The target is a HEPN AbiU2-like domain-containing protein from Burkholderiales, possibly a single domain of it.

Target sequence: MQDRTATNTQRSSATIEERLQGVKSAVEAAQDEAILAVQFHETWRPTIADADLRRRMGHSFATHSFHIIRMALRREVLLALMRLWDKDSRAVKVTGIAELLRDKAFFDELVRERASRIGFRFDVTESMRDTLEPKRDQILALVRKYTHGKERPTLLERLTTLRHEQLAHRQTREPTDPAELQHTDEEVEEFYQDTLEIVGLMLSVFLGRAFDIAGDAKDVFQHHAKFFWAAARGERTAGHPFFKPRPE

Its site combines helices with neighbouring loops, and the binder is a 121-residue nanobody.

Starting design: EVQLVESGGGVVQPGGSLRLSCAASGFSGSDFLLYWYRQAAGIERELIASIDMKGRTNYVDSVKGRFTISRDNSENTMYLQMNSLRAEDTGLYYCAAENLLVKSTGEPDYWGQGTLVTVSS

The two are predicted to dock like this:
Amino acid sequence: MQDRTATNTQRSSATIEERLQGVKSAVEAAQDEAILAVQFHETWRPTIADADLRRRMGHSFATHSFHIIRMALRREVLLALMRLWDKDSRAVKVTGIAELLRDKAFFDELVRERASRIGFRFDVTESMRDTLEPKRDQILALVRKYTHGKERPTLLERLTTLRHEQLAHRQTREPTDPAELQHTDEEVEEFYQDTLEIVGLMLSVFLGRAFDIAGDAKDVFQHHAKFFWAAARGERTAGHPFFKPRPE
Amino acid sequence: EVQLVESGGGVVQPGGSLRLSCAASGFSGSDFLLYWYRQAAGIERELIASIDMKGRTNYVDSVKGRFTISRDNSENTMYLQMNSLRAEDTGLYYCAAENLLVKSTGEPDYWGQGTLVTVSS
């Protein structure tokens, strides 16, 4: 029976297809969550980083709505991050995907499946492994940074607490110590950027998708946010119905 | 954008040698599998050799031992040294590239225009 190789390949392909289809769906969902996080993050960021925006909105009839919008945008970023790292969801998330990548047999099958899509005439499995393995190792290192750190409470535990406190305080309290906010904001910003990098690496490893979420998606939504806040300030910029370009 | 340009084709006698070059541009931090294909008149393109970023090579039986594929990553150039040429090696030679980080369609993503090799007396 000539099937010994074909049977193993077919059995491996069916196993790979079933397991990989499930993980590919989870990676697609992670991409959607990451893009949503970028949308909210880039719309929110000017409310913190643009001093002119804060000044013009902070002492007007728009002030309360501005603070509500800022808080809502920040909440949505945090919620998207927490959904991506959720350990208790029935849906497979970042930590569950990382567990699958730690499984040598699963990763070997992923490599073989990816290699089988390229010029079947030559066996390119080792070339594919050399391409994918460093990306897998990067994913695992970034995930470990947030799941095996020595800090207690963990960052995820602190983010849950911070979310509740920040939402409760932002409506009624001005920051009195910007250094405290910077320390917290720096940790969240690093976690946000690392999460985007993890999702981008997963897109490459599992889907063969070259999408730079932290760069390309950021640029798109930063551009949109720039014009949104300009319009909210009453500015007429490119894209406004009554925009008039200045002479060069 | 990725561009591939072949050179080095020409007319050579049976038993002779030629060295083909493929200059690549527009590669940006990617791990590409590079190929040589050839096409004789009236038939489909035939894959003949491949090389990866670490220099792993593959050859089809009809060229094994006669052709040597190599690459120079500092010049972003691939070569095909063709020795002991035969009349059946006559054809249009193409370089091609595939990004291993991107989902494959089953065919190389990028192709050169080809360089003609004629093996005749």
């Amino acid at each position: 029976m000539q099937d010994r190789t074909a049977t193993n390949t077919q059995r491996s392909s069916a196993t790979i297809e079933e397991r990989l289809q499930g993980v590919k769906s989870a990676v697609e969902a992670a991409q959607d969550e990451a893009i949503l996080a970028v949308q909210f993050h880039e719309t929110w960021r000017p409310t913190i980083a643009d001093a002119d925006l804060r000044r013009r909105m902070g002492h007007s009839f728009a002030t309360h709505s501005f603070h509500i919008i800022r808080m809502a945008l920040r909440r949505e970023v945090l919620l998207a991050l927490m959904r991506l790292w959720d350990k208790d969801s029935r849906a497979v998330k970042v930590t569950g995907i990382a567990e699958l990548l730690r499984d040598k047999a699963f990763f070997d099958e992923l490599v073989r499946e990816r290699a089988s899509r390229i010029g079947f005439r030559f066996d390119v499995t080792e070339s594919m492994r050399d391409t994918l393995e460093p990306k897998r190792d990067q994913i695992l290192a970034l995930v470990r940074k947030y799941t095996h750190g020595k800090e207690r409470p963990t960052l995820l535990e602190r983010l849950t607490t911070l979310r509740h406190e920040q939402l409760a305080h932002r409506q009624t309290r001005e920051p009195t110590d910007p250094a405290e906010l910077q320390h917290t904001d720096e940790e969240v910003e690093e976690f946000y950027q690392d999460t985007l990098e993890i999702v981008g690496l997963m897109l490459s490893v599992f889907l063969g998708r070259a999408f730079d979420i932290a760069g390309d998606a950021k640029d798109v939504f930063q551009h949109h946010a720039k014009f949104f806040w300009a319009a909210a300030r009453g500015e007429r910029t490119a894209g406004h119905p009554f925009f008039k370009p200045r002479p060069e | 954008e990725v561009q591939l340009v072949e050179s080095g084709g020409g007319v050579v006698q049976p038993g002779g040698s030629l060295r083909l070059s493929c200059a690549a541009s527009g590669f940006s931090g990617s791990d590409f599998l590079l190929y040589w294909y050839r096409q004789a008149a009236g038939i489909e393109r035939e894959l003949i050799a491949s090389i990866d970023m670490k220099g792993r090579t593959n050859y089809v039986d009809s060229v094994k031992g006669r052709f040597t594929i190599s690459r120079d990553n500092s010049e972003n150039t691939m070569y095909l040294q063709m020795n002991s040429l035969r009349a059946e090696d006559t054809g249009l030679y193409y370089c091609a590239a595939e990004n291993l980080l991107v989902k494959s369609t089953g065919e190389p993503d990028y192709w050169g225009q080809g360089t003609l090799v004629t093996v005749s007396s």

On the target, the site runs from helical R114, R117 and I118 through a loop carrying R121 and F122 into a helical stretch from E126 to K135. A second segment, from S204 to A210, lies alongside. Nothing here is measured: all structures and effects on binding are computed predictions.

## Design 1: R56I

Binder R56, in CDR2, lies against target E126 and forms a salt bridge with target D130. After R56I, the predicted affinity is far lower than that of the starting design. The variant cannot be placed reliably, so its contacts are unknown. Isoleucine is shorter and uncharged, and the likely cost is the pairing with this acidic patch. R56 stays.

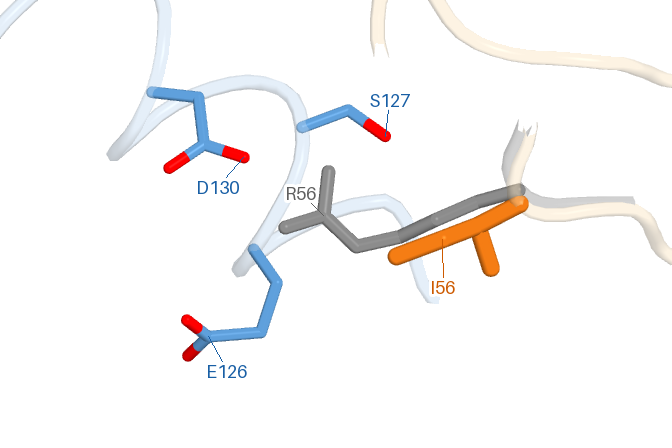
R56I laid onto the earlier design's pose, with the old side chain gray, the new one orange and target E126, S127 and D130 blue. In every panel, a dashed line is a polar contact in that particular model; a bond that most other predictions lack is treated as absent in the text.

## Design 2: S50D

Binder S50, also in CDR2, rests against target F122. Here's my read on S50D from the prediction: probably a loss in affinity. No dependable pose emerges, but a carboxylate is costly to strip of water and plausibly makes a poor neighbour for a phenyl ring. The starting design stands.

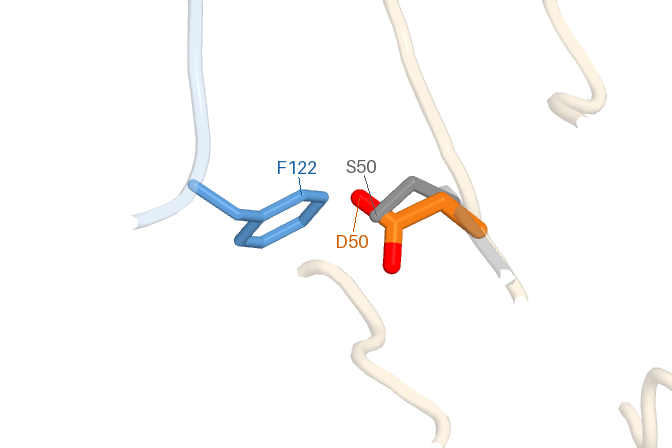
Close-up of S50D with target F122.

## Design 3: S104P

In CDR3, binder S104 touches target R117 and I118 and hydrogen-bonds to the R117 backbone. Due to S104P, the modelled interaction is undermined, and serine is kept. The variant's position on the target is uncertain. Proline removes the hydroxyl and restricts the loop's backbone, and either change could be responsible.

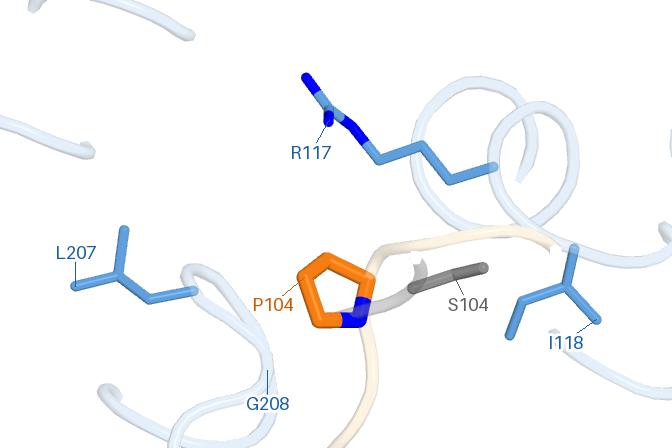
Close-up of S104P with target R117, I118, L207 and G208.

## Design 4: R56P

Proline now replaces binder R56, the partner of target E126 and D130. If R56P is introduced, the predicted verdict for binding is severe impairment. There is no trustworthy pose to inspect. Proline cannot form the salt bridge and may also distort CDR2, so the arginine remains.

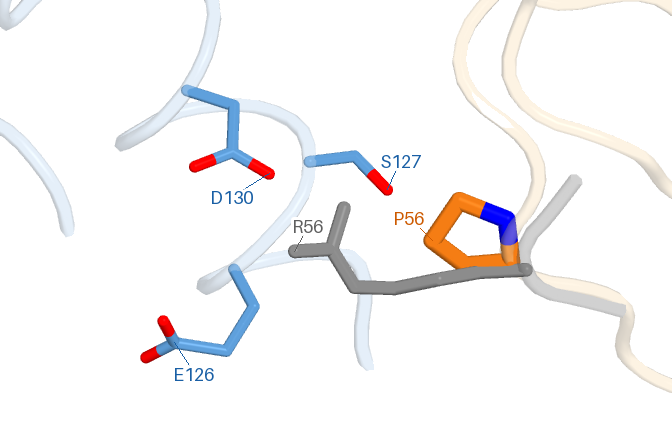
R56P laid onto the earlier design's pose, with target E126, S127 and D130.

## Design 5: R56Y

Tyrosine offers a large side chain with a polar tip where binder R56 meets target E126 and D130. Introduced into the best design so far, R56Y produces a large loss in computed binding and is dropped. Its contacts cannot be assigned with confidence. Branched, cyclic and aromatic replacements all fare badly, which suggests that the position needs arginine's charge and reach more than bulk.

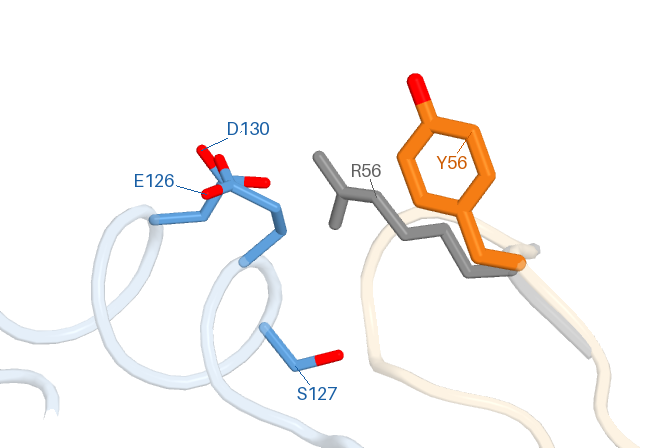
R56Y overlaid on the earlier design's pose, beside target E126, S127 and D130.

## Design 6: L100S

Binder L100, in CDR3, nestles among target I118, S127, M128 and T131, while its backbone hydrogen-bonds to target R114. After L100S, the expected affinity is much lower, and the binding geometry is unresolved. A small polar serine probably leaves this largely nonpolar hollow unfilled. The starting design is still the best so far.

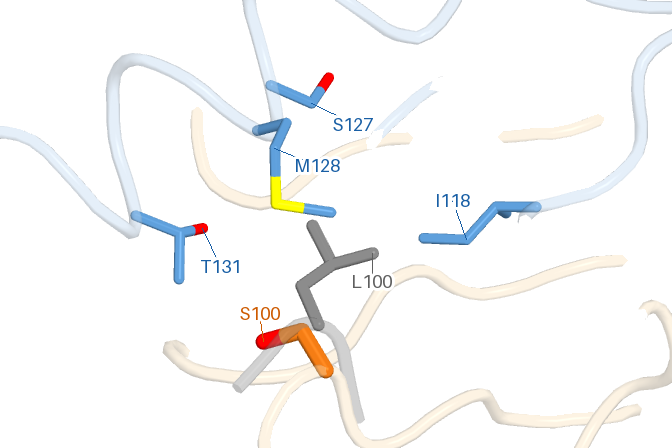
L100S laid onto the earlier design's pose, with target I118, S127, M128 and T131.

## Design 7: V102Y

Binder V102, in CDR3, only grazes target R114, G208 and A210. My read on the prediction for V102Y: probably a gain in affinity.

The tyrosine lies against target S204, R209 and A210, and binder L101 now reaches S204 too. Binder S104 gives up its contact with target R117, hydrogen bond included. The larger ring seems to cover a surface that valine hardly reaches, outweighing that loss. V102Y is carried forward.

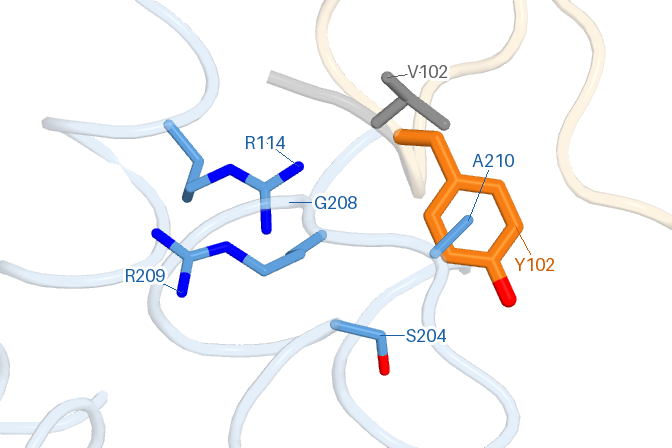
Close-up of V102Y with target R114, S204, G208, R209 and A210.

## Design 8: D52S

Binder D52, in CDR2, touches and hydrogen-bonds to target S127, close to the like charge of target D130. Due to D52S, the predicted interaction is badly undermined relative to the V102Y design, and no reliable pose is found. Any relief from repulsion is apparently worth less than aspartate's hydrogen bond, which the shorter serine may not reproduce. D52 stays.

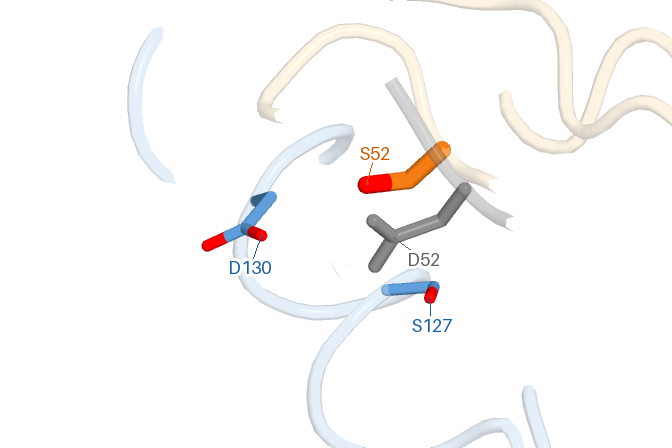
Close-up of D52S with target S127 and D130.

## Design 9: L101Y

Binder L101, in CDR3, contacts target T131, K135 and S204, with a hydrogen bond from its backbone to target R114. With L101Y, the computed verdict for binding is strong impairment.

Tyrosine keeps those contacts and adds a hydrogen bond to S204, while binder framework residue L47 loses touch with target R121. These changes do not explain so large a drop, though the ring may be too bulky to fit comfortably. Leucine is retained.

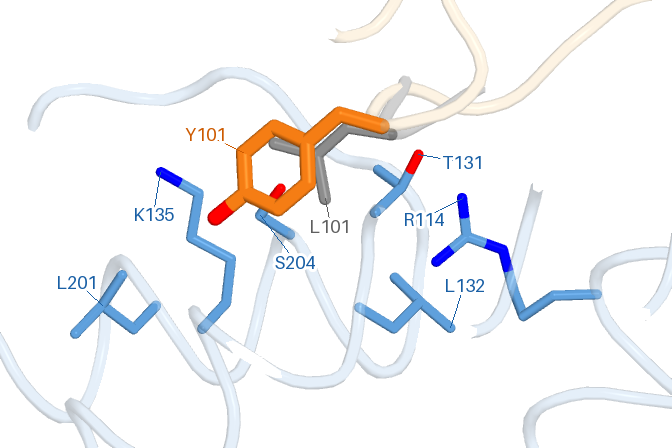
Close-up of L101Y with target R114, T131, K135 and S204.

## Design 10: K103A

In the best design so far, binder K103 of CDR3 leans on target R117. Introduced there, K103A produces a gain in predicted binding.

Alanine makes only glancing contact with target R114 and I118, and binder T105 takes over the contact with R117. A plausible reason for the gain is the removal of a positive charge from an arginine-rich part of the target. K103A joins V102Y in the best design so far.

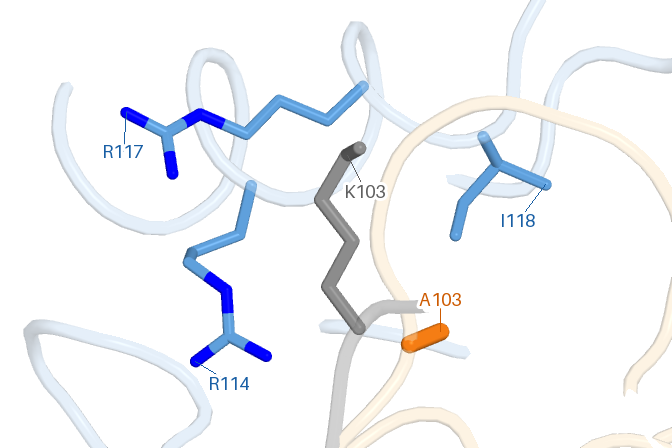
Close-up of K103A with target R114, R117 and I118.

## Design 11: N58H

Binder N58, in CDR2, sits against target F122. After N58H, the modelled affinity is about the same. Histidine meets the same ring, so either side chain appears able to supply this contact. The substitution is not adopted.

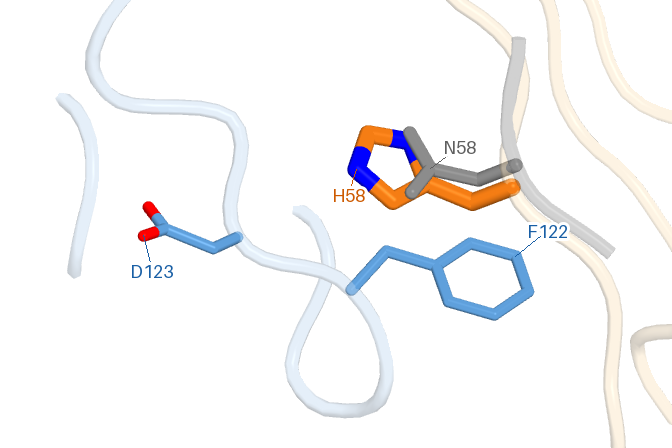
Close-up of N58H with target F122 and D123.

## Design 12: M53K

Binder M53, in CDR2, just brushes target D130. Here's my read on M53K: probably no real difference in predicted affinity. Lysine makes fuller contact with D130 and hydrogen-bonds to its backbone. Binder K54 and R56 already pair with that aspartate, which may leave little for another positive charge to add. Methionine stays.

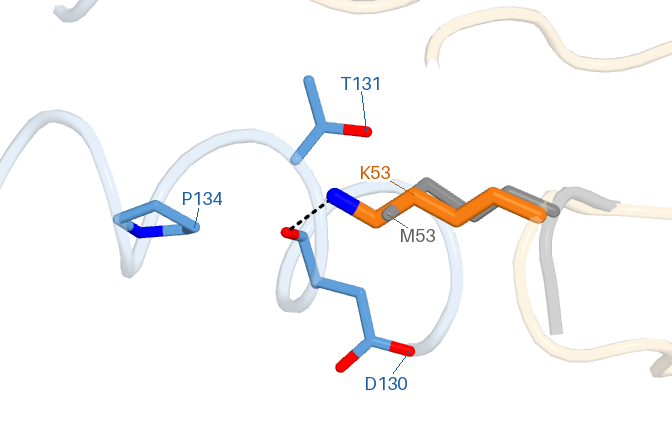
Close-up of M53K with target D130, T131 and P134.

## Design 13: Y102A

Alanine replaces binder Y102, whose side chain covers target S204, R209 and A210. Due to Y102A, the computed interaction is greatly weakened.

Alanine scarcely reaches target R114 and G208. Binder L101 loses its backbone bond to R114 and its contact with S204, and binder T105 leaves target R117. New contacts from binder D31 to target T131 and binder E98 to target I118 do not compensate. The ring probably both supplies surface and steadies CDR3, and it is kept.

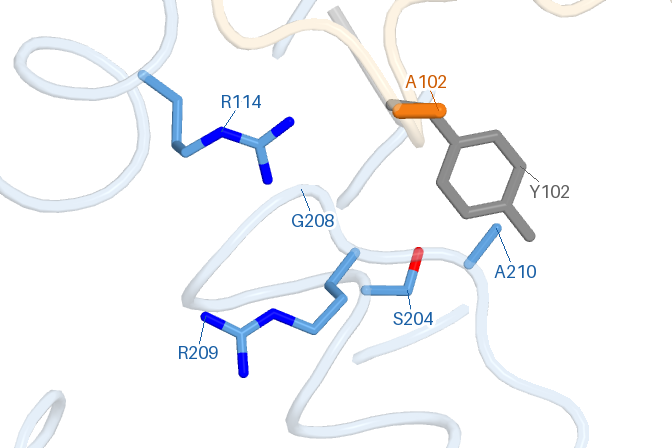
Close-up of Y102A with target R114, S204, G208, R209 and A210.

## Design 14: L101A

This substitution trims binder L101, which touches target T131, K135 and S204 and bonds through its backbone to target R114. If L101A is introduced, the predicted verdict is essentially no change.

Alanine still touches K135, and its backbone hydrogen-bonds to both R114 and S204. Taken with L101Y, this suggests a position that works largely through its backbone and tolerates shrinking better than enlargement. The best design so far keeps leucine.

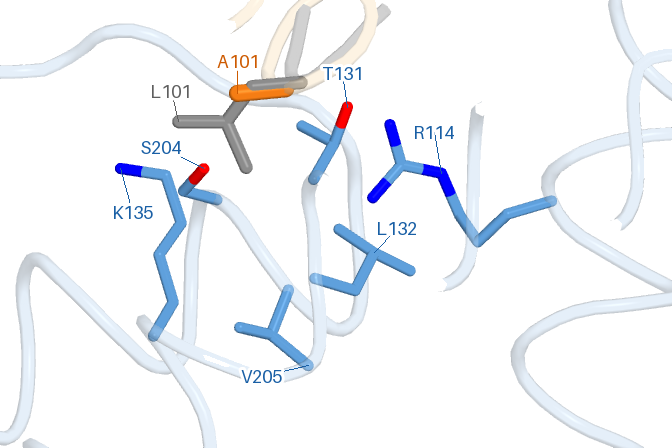
Close-up of L101A with target R114, T131, K135 and S204.

## Design 15: E98L

Binder E98, in CDR3, forms a salt bridge with target R121 in the best design so far. Introduced into that design, E98L produces a gain in modelled binding.

The salt bridge is gone, and leucine only skims target I118. The backbone of binder A103 gains a hydrogen bond to target R114, while binder T105 loses contact with target R117. The benefit may therefore be indirect, with CDR3 settling more favorably against R114. E98L is carried forward.

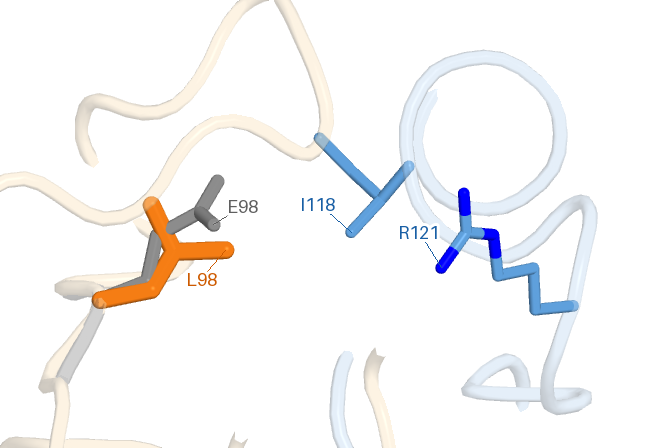
Close-up of E98L with target I118 and R121.

## Design 16: D52T

Threonine replaces binder D52, which hydrogen-bonds to target S127 near target D130. After D52T, the predicted affinity is far lower, and the pose is too uncertain to read. As with serine, a neutral hydroxyl seems unable to stand in for the carboxylate. Aspartate remains.

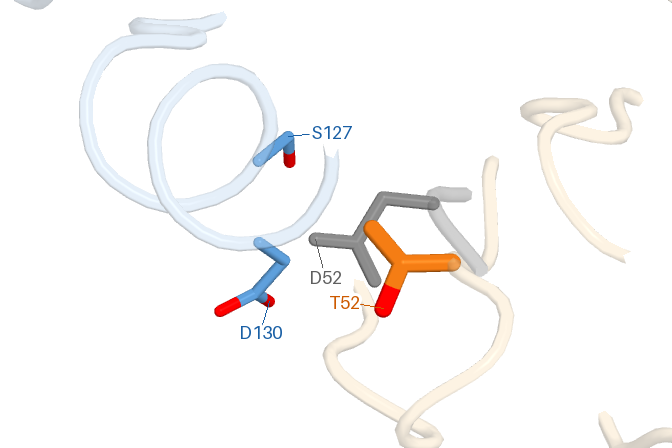
Close-up of D52T with target S127 and D130.

## Design 17: G29I

Binder G29, in CDR1, has no consistent contact with the target. My read on the computed result for G29I: probably no real difference. Isoleucine finds no steady partner either, as expected for a position outside the interface. The salt bridge from binder K54 to target D130 disappears without evident cost. Glycine is kept.

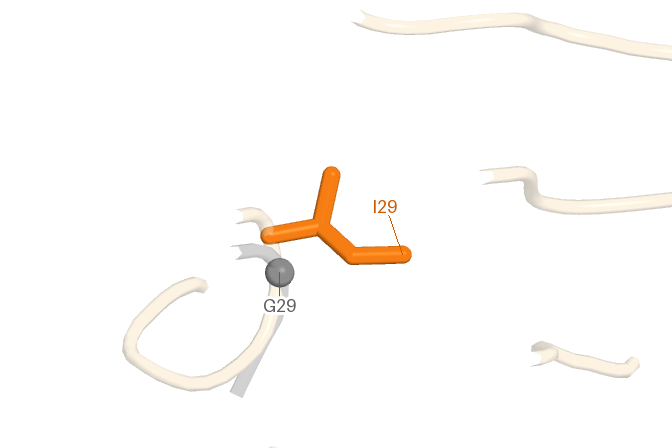
Close-up of G29I, with no target residue near enough to be drawn.

## The best design overall

The best design combines E98L, V102Y and K103A, all in CDR3. It is predicted to bind far better than the starting design, and its interface is modelled with confidence.

Final sequence: EVQLVESGGGVVQPGGSLRLSCAASGFSGSDFLLYWYRQAAGIERELIASIDMKGRTNYVDSVKGRFTISRDNSENTMYLQMNSLRAEDTGLYYCAALNLLYASTGEPDYWGQGTLVTVSS

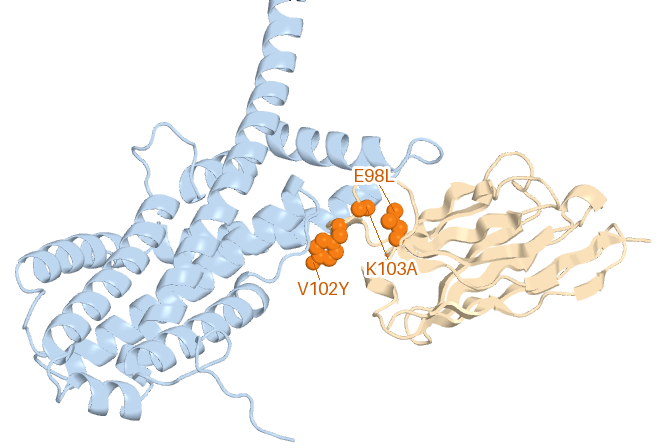
The whole final complex, with the target pale blue, the binder pale orange and the side chains of E98L, V102Y and K103A as orange spheres.

## What this target wants from a binder

In CDR3, the predictions favor a nonpolar side chain such as leucine at binder position 100, beside target I118 and M128, and a large aromatic such as tyrosine at 102, against target S204 and the G208 to A210 loop. The backbones of binder residues 100, 101 and 103 hold target R114. Leucine or alanine suits 101, alanine is preferred to lysine at 103, and leucine to glutamate at 98.

In CDR2, they favor aspartate at 52 for target S127 and arginine at 56 for target E126 and D130. Target F122 is met by binder S50, asparagine or histidine at 58, and framework residues L47 and V60, whose alternatives are untested.

The predictions disfavor uncharged replacements at binder positions 52 and 56, small residues at 100 and 102, tyrosine at 101, aspartate at 50 and proline at 104. They also argue against judging a substitution by one polar contact: an added hydrogen bond can accompany weaker predicted binding, and a lost salt bridge can accompany a predicted gain.